Reshaping a minibinder for a bacterial DUF1820 protein

The target is a bacterial protein of the DUF1820 family: MATIRADFDSYKIWYYSAHPYEALIYVYKEGRYVGRIVFVKDDAAIPENASNPEPSIHYPLSRFEDVVGILRQEKPLYLHLNLANKIGTLATSELEPAGEQEGV

The starting binder is a helical miniprotein of 83 residues: MSASEQLVRLLVENGRRNRALFERYAELVAAGDEDGAISEMVRDLFSQENPDEYMLAYSNVKGVAEADSIRRVFREALRRLAQ

Folding the sequences together gives this model.
Amino acid sequence: MATIRADFDSYKIWYYSAHPYEALIYVYKEGRYVGRIVFVKDDAAIPENASNPEPSIHYPLSRFEDVVGILRQEKPLYLHLNLANKIGTLATSELEPAGEQEGV
Amino acid sequence: MSASEQLVRLLVENGRRNRALFERYAELVAAGDEDGAISEMVRDLFSQENPDEYMLAYSNVKGVAEADSIRRVFREALRRLAQ
């Protein structure tokens, strides 16, 4: 099964005031661009995920805070794209402890 | 000026300062790997110390929802740099 995996360690956010996309997040590995996360209006059709040339994973804008939350709190991360069914994923690269509580 | 023409001009200006990179892209095209050349170019441009102008111009072309727009921009930039 053909897939693309783009591991990354840093990101840059473009949050547009007036643009066909509402926001873009570019992701990097060791200073090299490796992919992007695109946010469209909630009522717009979500464009098919693609690799051209790097993976582009698309979400509705309502998911923006969730995605940024993952980017701020989890490391390491990767983008994954299944080329057959075009399912795109933002994923953690390591197993994370389940149910851990901090500061209750 | 159109989004495509703005990006072409930025690529040509970059190529004049970075001719070895664009010669490498032209070699990839000649070997039949245009999409690989575009991939290398995007990585190189977006990995520069200050990539913001290229990111914005690229986004404006991609944001008009035409999948082949980047290929046309790339071909035109290479054509101008070959002159």
């Amino acid at each position: 099964m053909a897939t693309i995996r783009a591991d990354f360690d840093s990101y840059k956010i473009w949050y547009y005031s007036a643009h066909p996309y509402e926001a873009l997040i570019y992701v990097y590995k060791e200073g090299r661009y490796v992919g992007r996360i695109v946010f469209v209006k909630d009522d717009a059709a979500i464009p098919e995920n693609a690799s051209n040339p790097e993976p582009s994973i698309h979400y509705p804008l309502s998911r923006f805070e969730d995605v940024v939350g993952i980017l701020r709190q989890e490391k390491p991360l990767y983008l994954h794209l299944n080329l057959a069914n075009k399912i795109g994923t933002l994923a953690t690269s390591e197993l994370e402890p389940a149910g851990e509580q901090e500061g209750v | 000026m159109s989004a495509s023409e703005q990006l072409v001009r930025l690529l040509v200006e970059n190529g004049r300062r970075n001719r070895a990179l664009f010669e490498r892209y032209a070699e990839l095209v000649a070997a039949g790997d245009e999409d690989g050349a575009i991939s290398e170019m995007v990585r190189d441009l977006f990995s520069q110390e200050n990539p913001d102008e290229y990111m914005l111009a690229y986004s404006n072309v991609k944001g008009v929802a035409e999948a082949d727009s980047i290929r046309r921009v790339f071909r035109e930039a290479l054509r101008r740099l070959a002159q």

The site spans several of the target's strands and loops. The strands display aromatic side chains (Trp14, Tyr26, Tyr28 and Tyr33) among positive ones (Lys12, Arg32 and Arg36), while the loops contribute Tyr16, His19 through Tyr21, and Asn52, Pro53 and Glu54.

All structures and outcomes here are computed predictions, not measurements. Each candidate makes replacements in the incumbent, the best binder so far.

Would the lysine 62 to arginine candidate outcompete the starting design? Yes, it is predicted to win by a wide margin, and it becomes the incumbent. The starting binder cannot be placed reliably on the target. Arg62 forms a salt bridge with the target's Glu54, hydrogen bonds to the Asn52 backbone, rests against Pro53 and Arg36, and makes a backbone hydrogen bond to Tyr21. Arginine's broad, flat tip can both pack and donate hydrogen bonds, which may outweigh the like charge of Arg36.

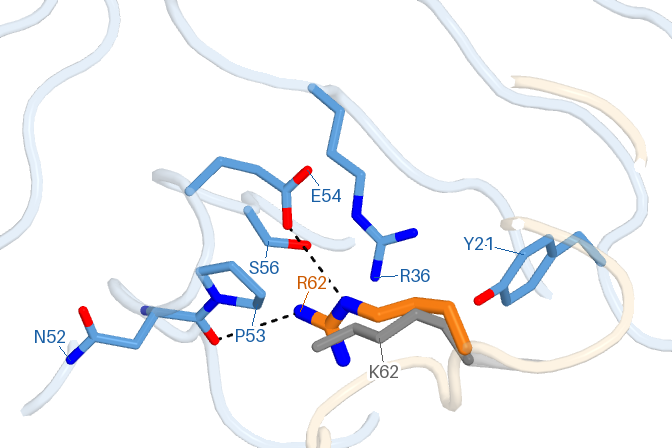
Lysine 62 to arginine, with the old side chain gray, the new one orange, and target residues including Arg36, Pro53 and Glu54 blue. Each close-up shows one of several predicted models, with close polar atoms joined by dashes; the text counts only contacts that most of the models share.

Is proline 51 to isoleucine an improvement? No, it is a large predicted step backward. Pro51 only grazes the target's Tyr28, and isoleucine sits more fully against it. However, binder Arg62 loses its bond to target Tyr21, and binder Ala67 leaves target Pro53. Proline may matter more for shaping the backbone than for touching the target.

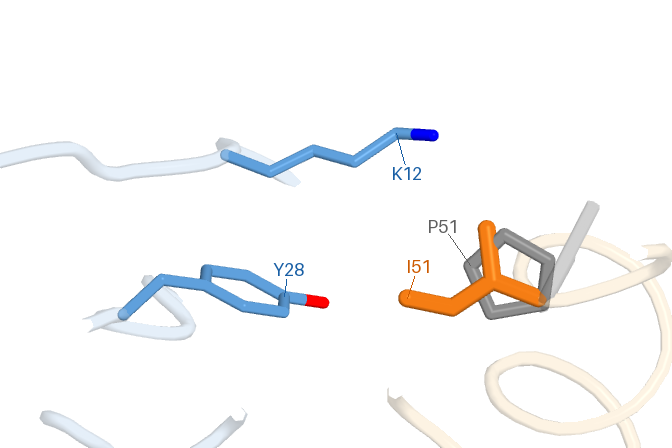
Proline 51 to isoleucine, with target Lys12 and Tyr28.

Can alanine 65 to glycine be regarded as beneficial? No, it is predicted to be inconsequential, so alanine stays. Either loop residue only brushes the target around Pro47 and Ala50. The bond from binder Arg62 to target Tyr21 disappears here too, so its loss alone probably does not explain the previous result.

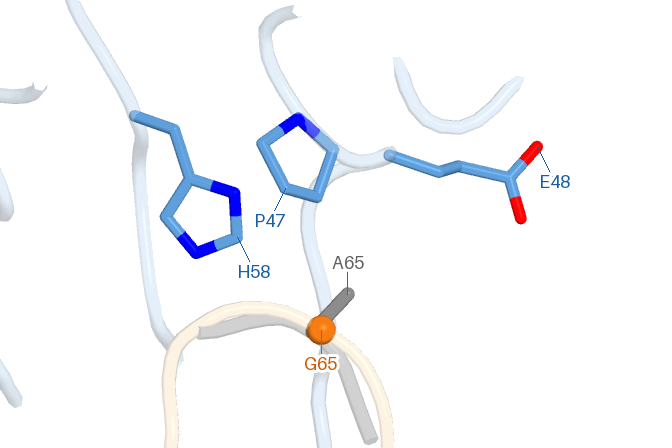
Alanine 65 to glycine, with target Pro47, Glu48 and His58.

Would isoleucine 38 to leucine outcompete the incumbent? Yes, it is expected to, and leucine is carried forward. Both side chains lie against the target's Pro53, but binder Asp35 and Arg71 now hydrogen bond to target Asn52, while binder Arg62 releases the Asn52 backbone. Moving the side chain's branch outward may let the third helix settle differently against this loop.

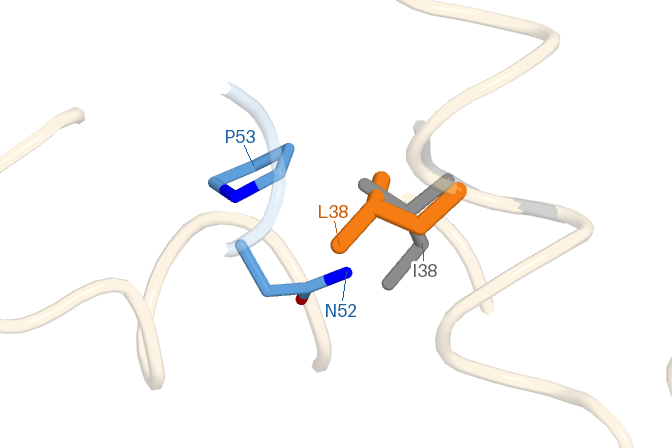
Isoleucine 38 to leucine, with target Asn52 and Pro53.

Is methionine 55 to aspartate, together with alanine 82 to arginine, an improvement? No, the prediction is far worse, with no reliable binding arrangement. Met55 nestles among the target's Lys12, Trp14 and Tyr26, whereas Ala82 makes no lasting contact. A short, charged group among aromatic rings is the likelier culprit, though this pair cannot establish that.

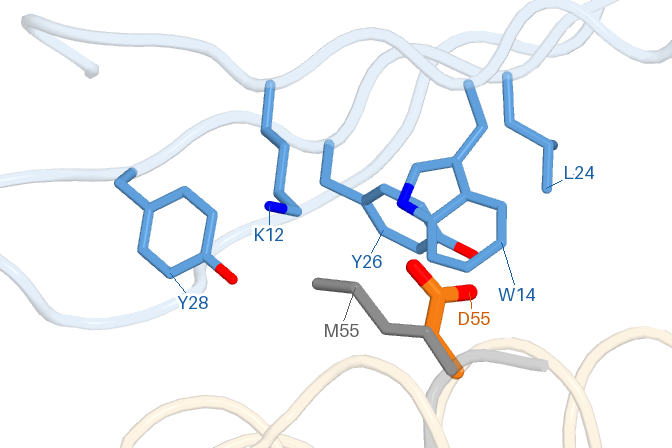
Methionine 55 to aspartate, overlaid on the earlier pose, with target Lys12, Trp14 and Tyr26.

Can phenylalanine 46 to tyrosine plus tyrosine 58 to asparagine be considered beneficial? No, the pair is modelled as severely detrimental, and the binder's placement becomes uncertain. Phe46 lies against the target's Tyr26 and Tyr33 and makes a backbone hydrogen bond to Tyr28, while binder Tyr58 bonds to target Glu54. An added hydroxyl might crowd the first spot, and asparagine might fall short of the second, but their effects cannot be separated.

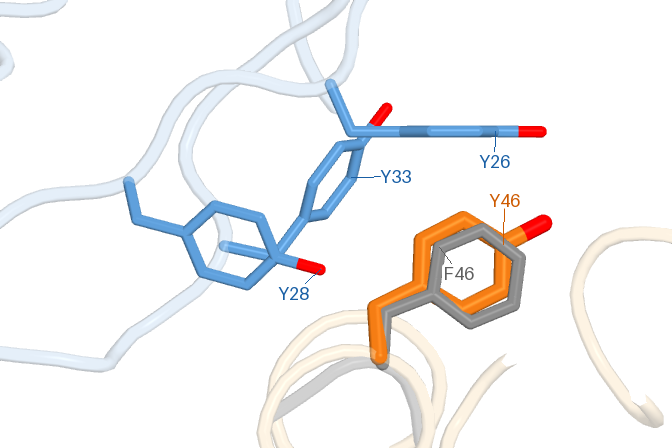
Phenylalanine 46 to tyrosine, with target Tyr26, Tyr28 and Tyr33.

Would serine 59 to tyrosine beat the incumbent? No, it is predicted to lose heavily. Ser59 hydrogen bonds to the target's Tyr16 and sits against Tyr21, and with tyrosine no convincing complex emerges. There is probably too little room for another ring.

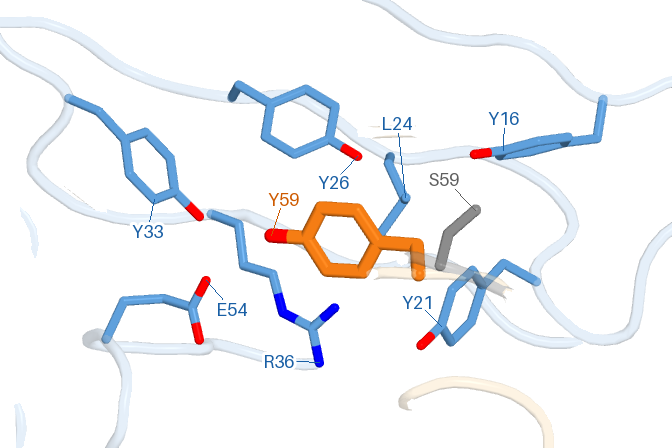
Serine 59 to tyrosine, overlaid on the earlier pose, with target residues including Tyr16, Tyr21 and Tyr26.

Does valine 42 to histidine improve on the incumbent? No, it is a large computed setback, leaving no dependable pose. Val42 fits against the target's Tyr33 and Pro53, and a larger, polar ring likely suits those nonpolar faces poorly.

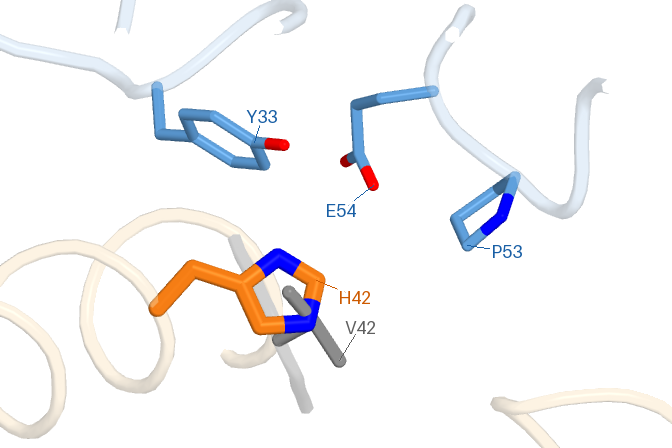
Valine 42 to histidine, with target Tyr33, Pro53 and Glu54.

Is proline 51 to glutamate beneficial for engaging the target? No, it is predicted to be detrimental. In place of proline's glancing contact with target Tyr28, glutamate forms a salt bridge with target Lys12, but binder Phe46 loses its backbone bond to Tyr28. As with isoleucine, a local gain comes with a loss elsewhere, consistent with a structural role for proline.

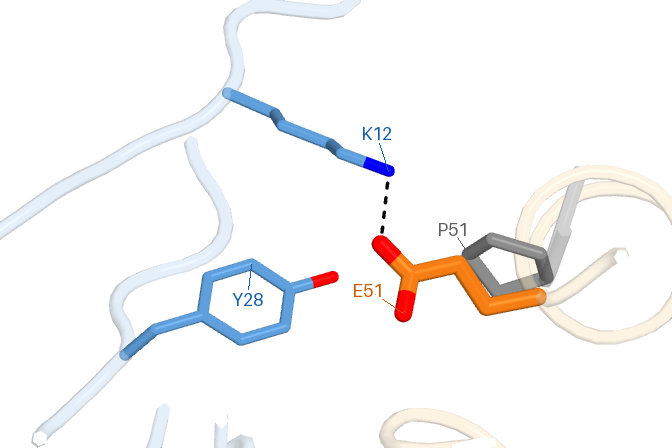
Proline 51 to glutamate, with target Lys12 and Tyr28.

Would glutamate 40 to arginine outcompete the incumbent? No, it is expected to lose. Neither residue holds a steady contact with the target, yet binder Arg62, Val64 and Ala67 lose interactions with target Tyr21, His58 and Pro53, respectively. The charge reversal may be unwelcome near the target's Arg32, but direct contacts do not explain the result.

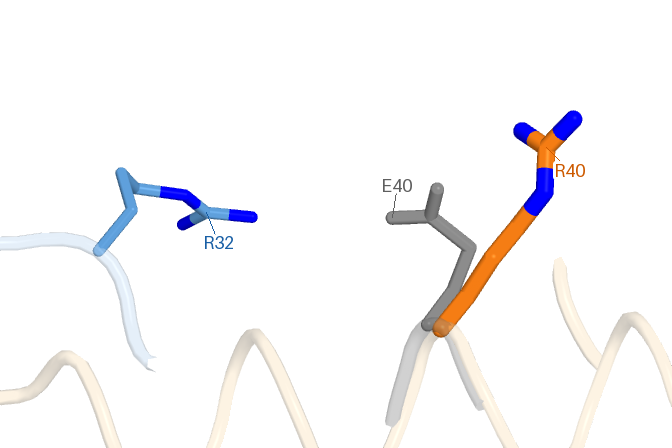
Glutamate 40 to arginine, with target Arg32.

Is phenylalanine 46 to lysine, combined with leucine 56 to tyrosine, an improvement? No, it is a long step backward in the prediction, and the binder finds no trustworthy position. Lysine removes the ring that meets target Tyr26 and Tyr33, while tyrosine adds bulk where Leu56 meets target Trp14. Either or both could be responsible.

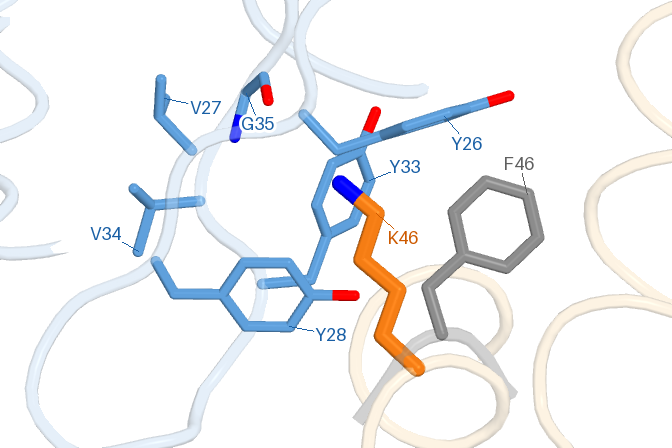
Phenylalanine 46 to lysine, overlaid on the earlier pose, with target Tyr26, Tyr28 and Tyr33.

Can alanine 65 to lysine be counted as beneficial? No, its modelled effect is harmful. In this incumbent Ala65 rests on the target's Pro47, whereas lysine finds no steady partner. Binder Gly63 and Val64 also lose backbone bonds to target Arg36, and binder Arg62 slips off target Pro53. Since glycine is tolerated, this loop may prefer a small residue.

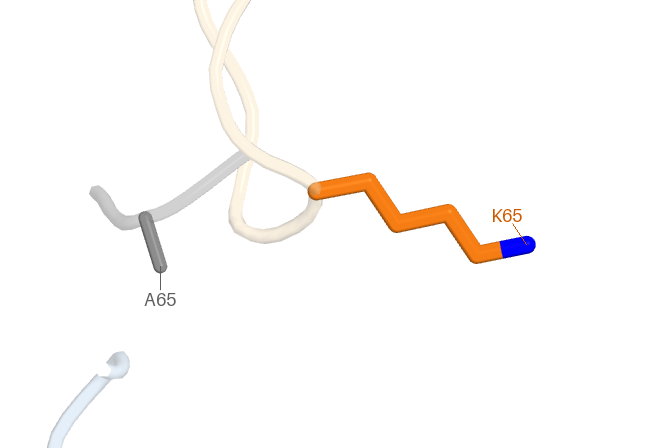
Alanine 65 to lysine, with the old binder overlaid on the new pose and no target residue near enough to draw.

Would proline 51 to isoleucine win out now that the binder carries Leu38? No, it is again predicted to lose badly. Isoleucine once more presses closer to target Tyr28 than proline does. This time binder Phe46 loses its contacts with target Tyr26 and Tyr28, and binder Ser47 its bond to the target's Tyr33 backbone, again suggesting that proline positions other parts of the interface.

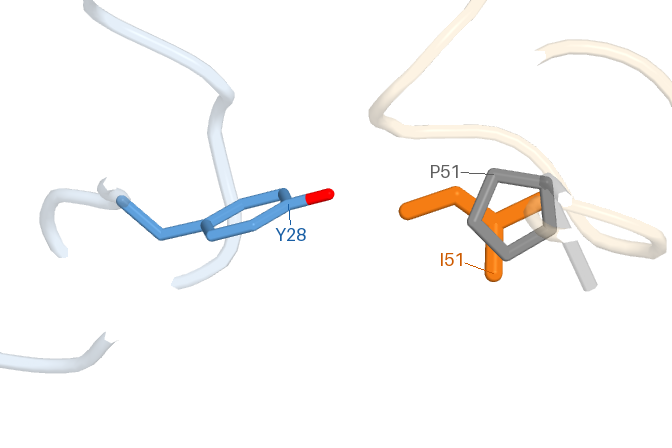
Proline 51 to isoleucine, with target Tyr28.

Is leucine 38 to tyrosine an improvement? No, it is a predicted step backward. Leucine sits firmly on the target's Pro53, which tyrosine only skims. Binder Ile70 and Phe74 take over from Ala67 against that proline, suggesting that the ring forces a less favorable fit.

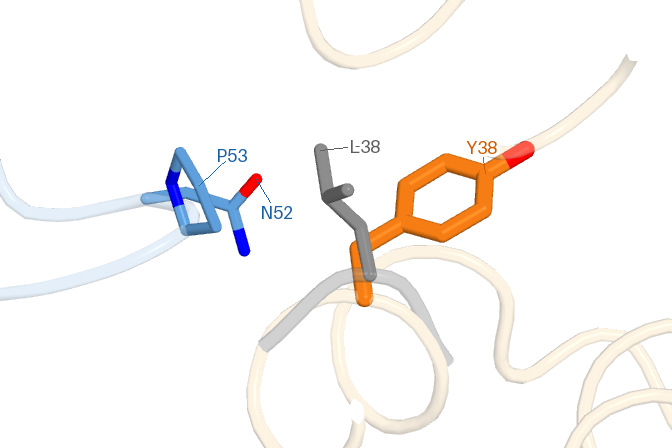
Leucine 38 to tyrosine, with target Asn52 and Pro53.

Can methionine 55 to aspartate be beneficial on its own? No, it is computed to be highly detrimental. Methionine's packing with target Lys12, Trp14 and Tyr26 gives way to an unresolved pose. This replacement therefore does the damage even without arginine at binder position 82, probably because aspartate covers less surface and is costly to bury.

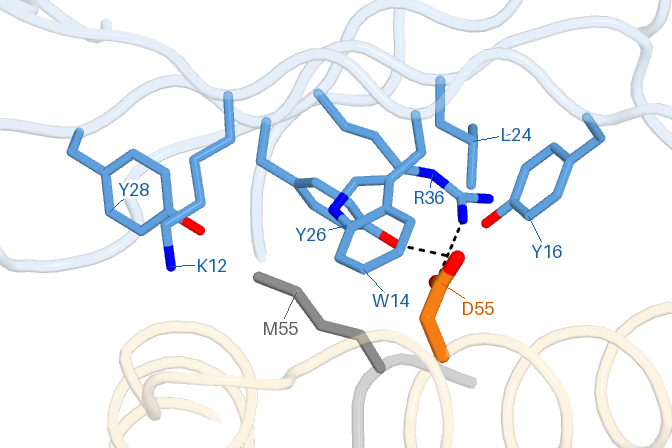
Methionine 55 to aspartate, with target residues including Lys12, Trp14 and Tyr26.

Would leucine 56 to aspartate with glycine 63 to alanine outcompete the incumbent? Yes, it is predicted to, and both replacements are kept. Asp56 touches the target's Trp14, as leucine does. Ala63 trades glycine's backbone bonds to target Tyr21 and Arg36 for packing against Pro20 and Tyr21. Binder Ser59 gains a hydrogen bond to target Tyr26, although binder Arg62 stops packing against target Arg36 and Pro53, and binder Val64 loses its bond to Arg36. Alanine may steady the helix and fill a gap, and aspartate may suit the site's positive charges, but neither can be credited alone.

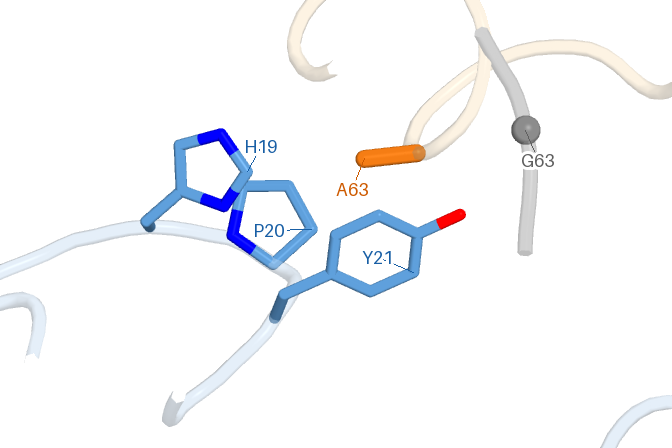
Glycine 63 to alanine, with target His19, Pro20 and Tyr21.

Is leucine 38 to methionine an improvement? No, the two are on par in the prediction, so leucine stays. Both lie against the target's Pro53. Binder Ile70 gains contact with that proline while binder Arg71 loses its bond to target Asn52, changes that may roughly cancel.

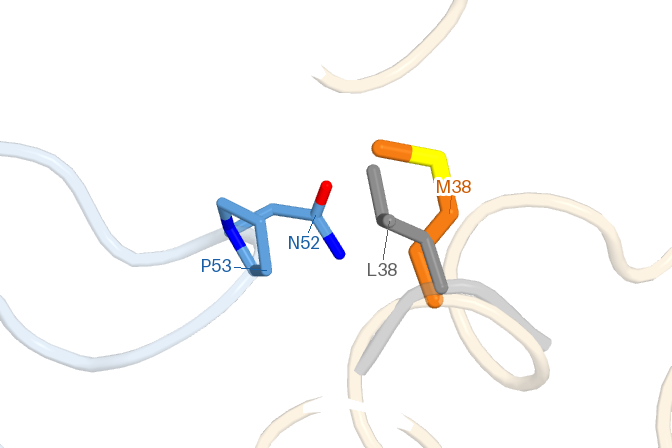
Leucine 38 to methionine, with target Asn52 and Pro53.

The best design overall carries Leu38, Asp56, Arg62 and Ala63, has a confidently modelled interface, and is predicted to be far better than the start: MSASEQLVRLLVENGRRNRALFERYAELVAAGDEDGALSEMVRDLFSQENPDEYMDAYSNVRAVAEADSIRRVFREALRRLAQ

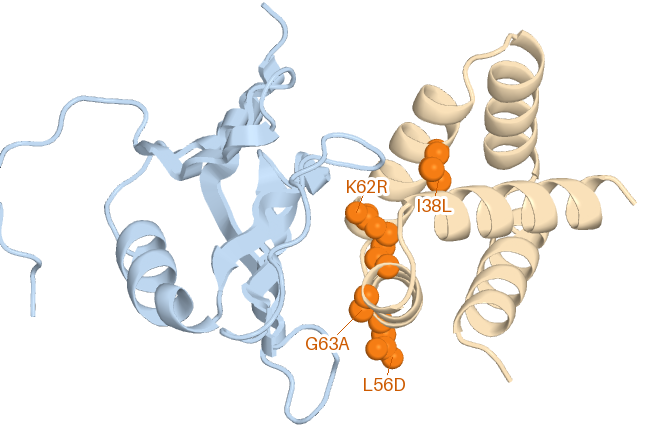
The final complex, with the target pale blue, the binder pale orange, and side chains that differ from the start as orange spheres.

The predictions favor a binder that lays nonpolar side chains from its third and fourth helices across the target's aromatic residues and Pro53. On the binder, that means leucine or methionine at 38, compact valine at 42 and methionine at 55. Phenylalanine at 46 also looks valuable, though it is only replaced in pairs. Small residues suit 59 and 65, and alanine at 63 is favored alongside aspartate at 56.

Around this core, the favored design makes polar contacts. Binder Arg62 and Tyr58 engage target Glu54, binder Asp44 and Asp52 pair with target Arg32 and Lys12, and binder Asp35, Ser39 and Arg71 bond to target Asn52. The predictions discourage bulky rings at binder positions 38, 42 and 59, aspartate at 55, and positive charge at 40 or 65. They also favor keeping the binder's Pro51, even when a replacement offers a new contact.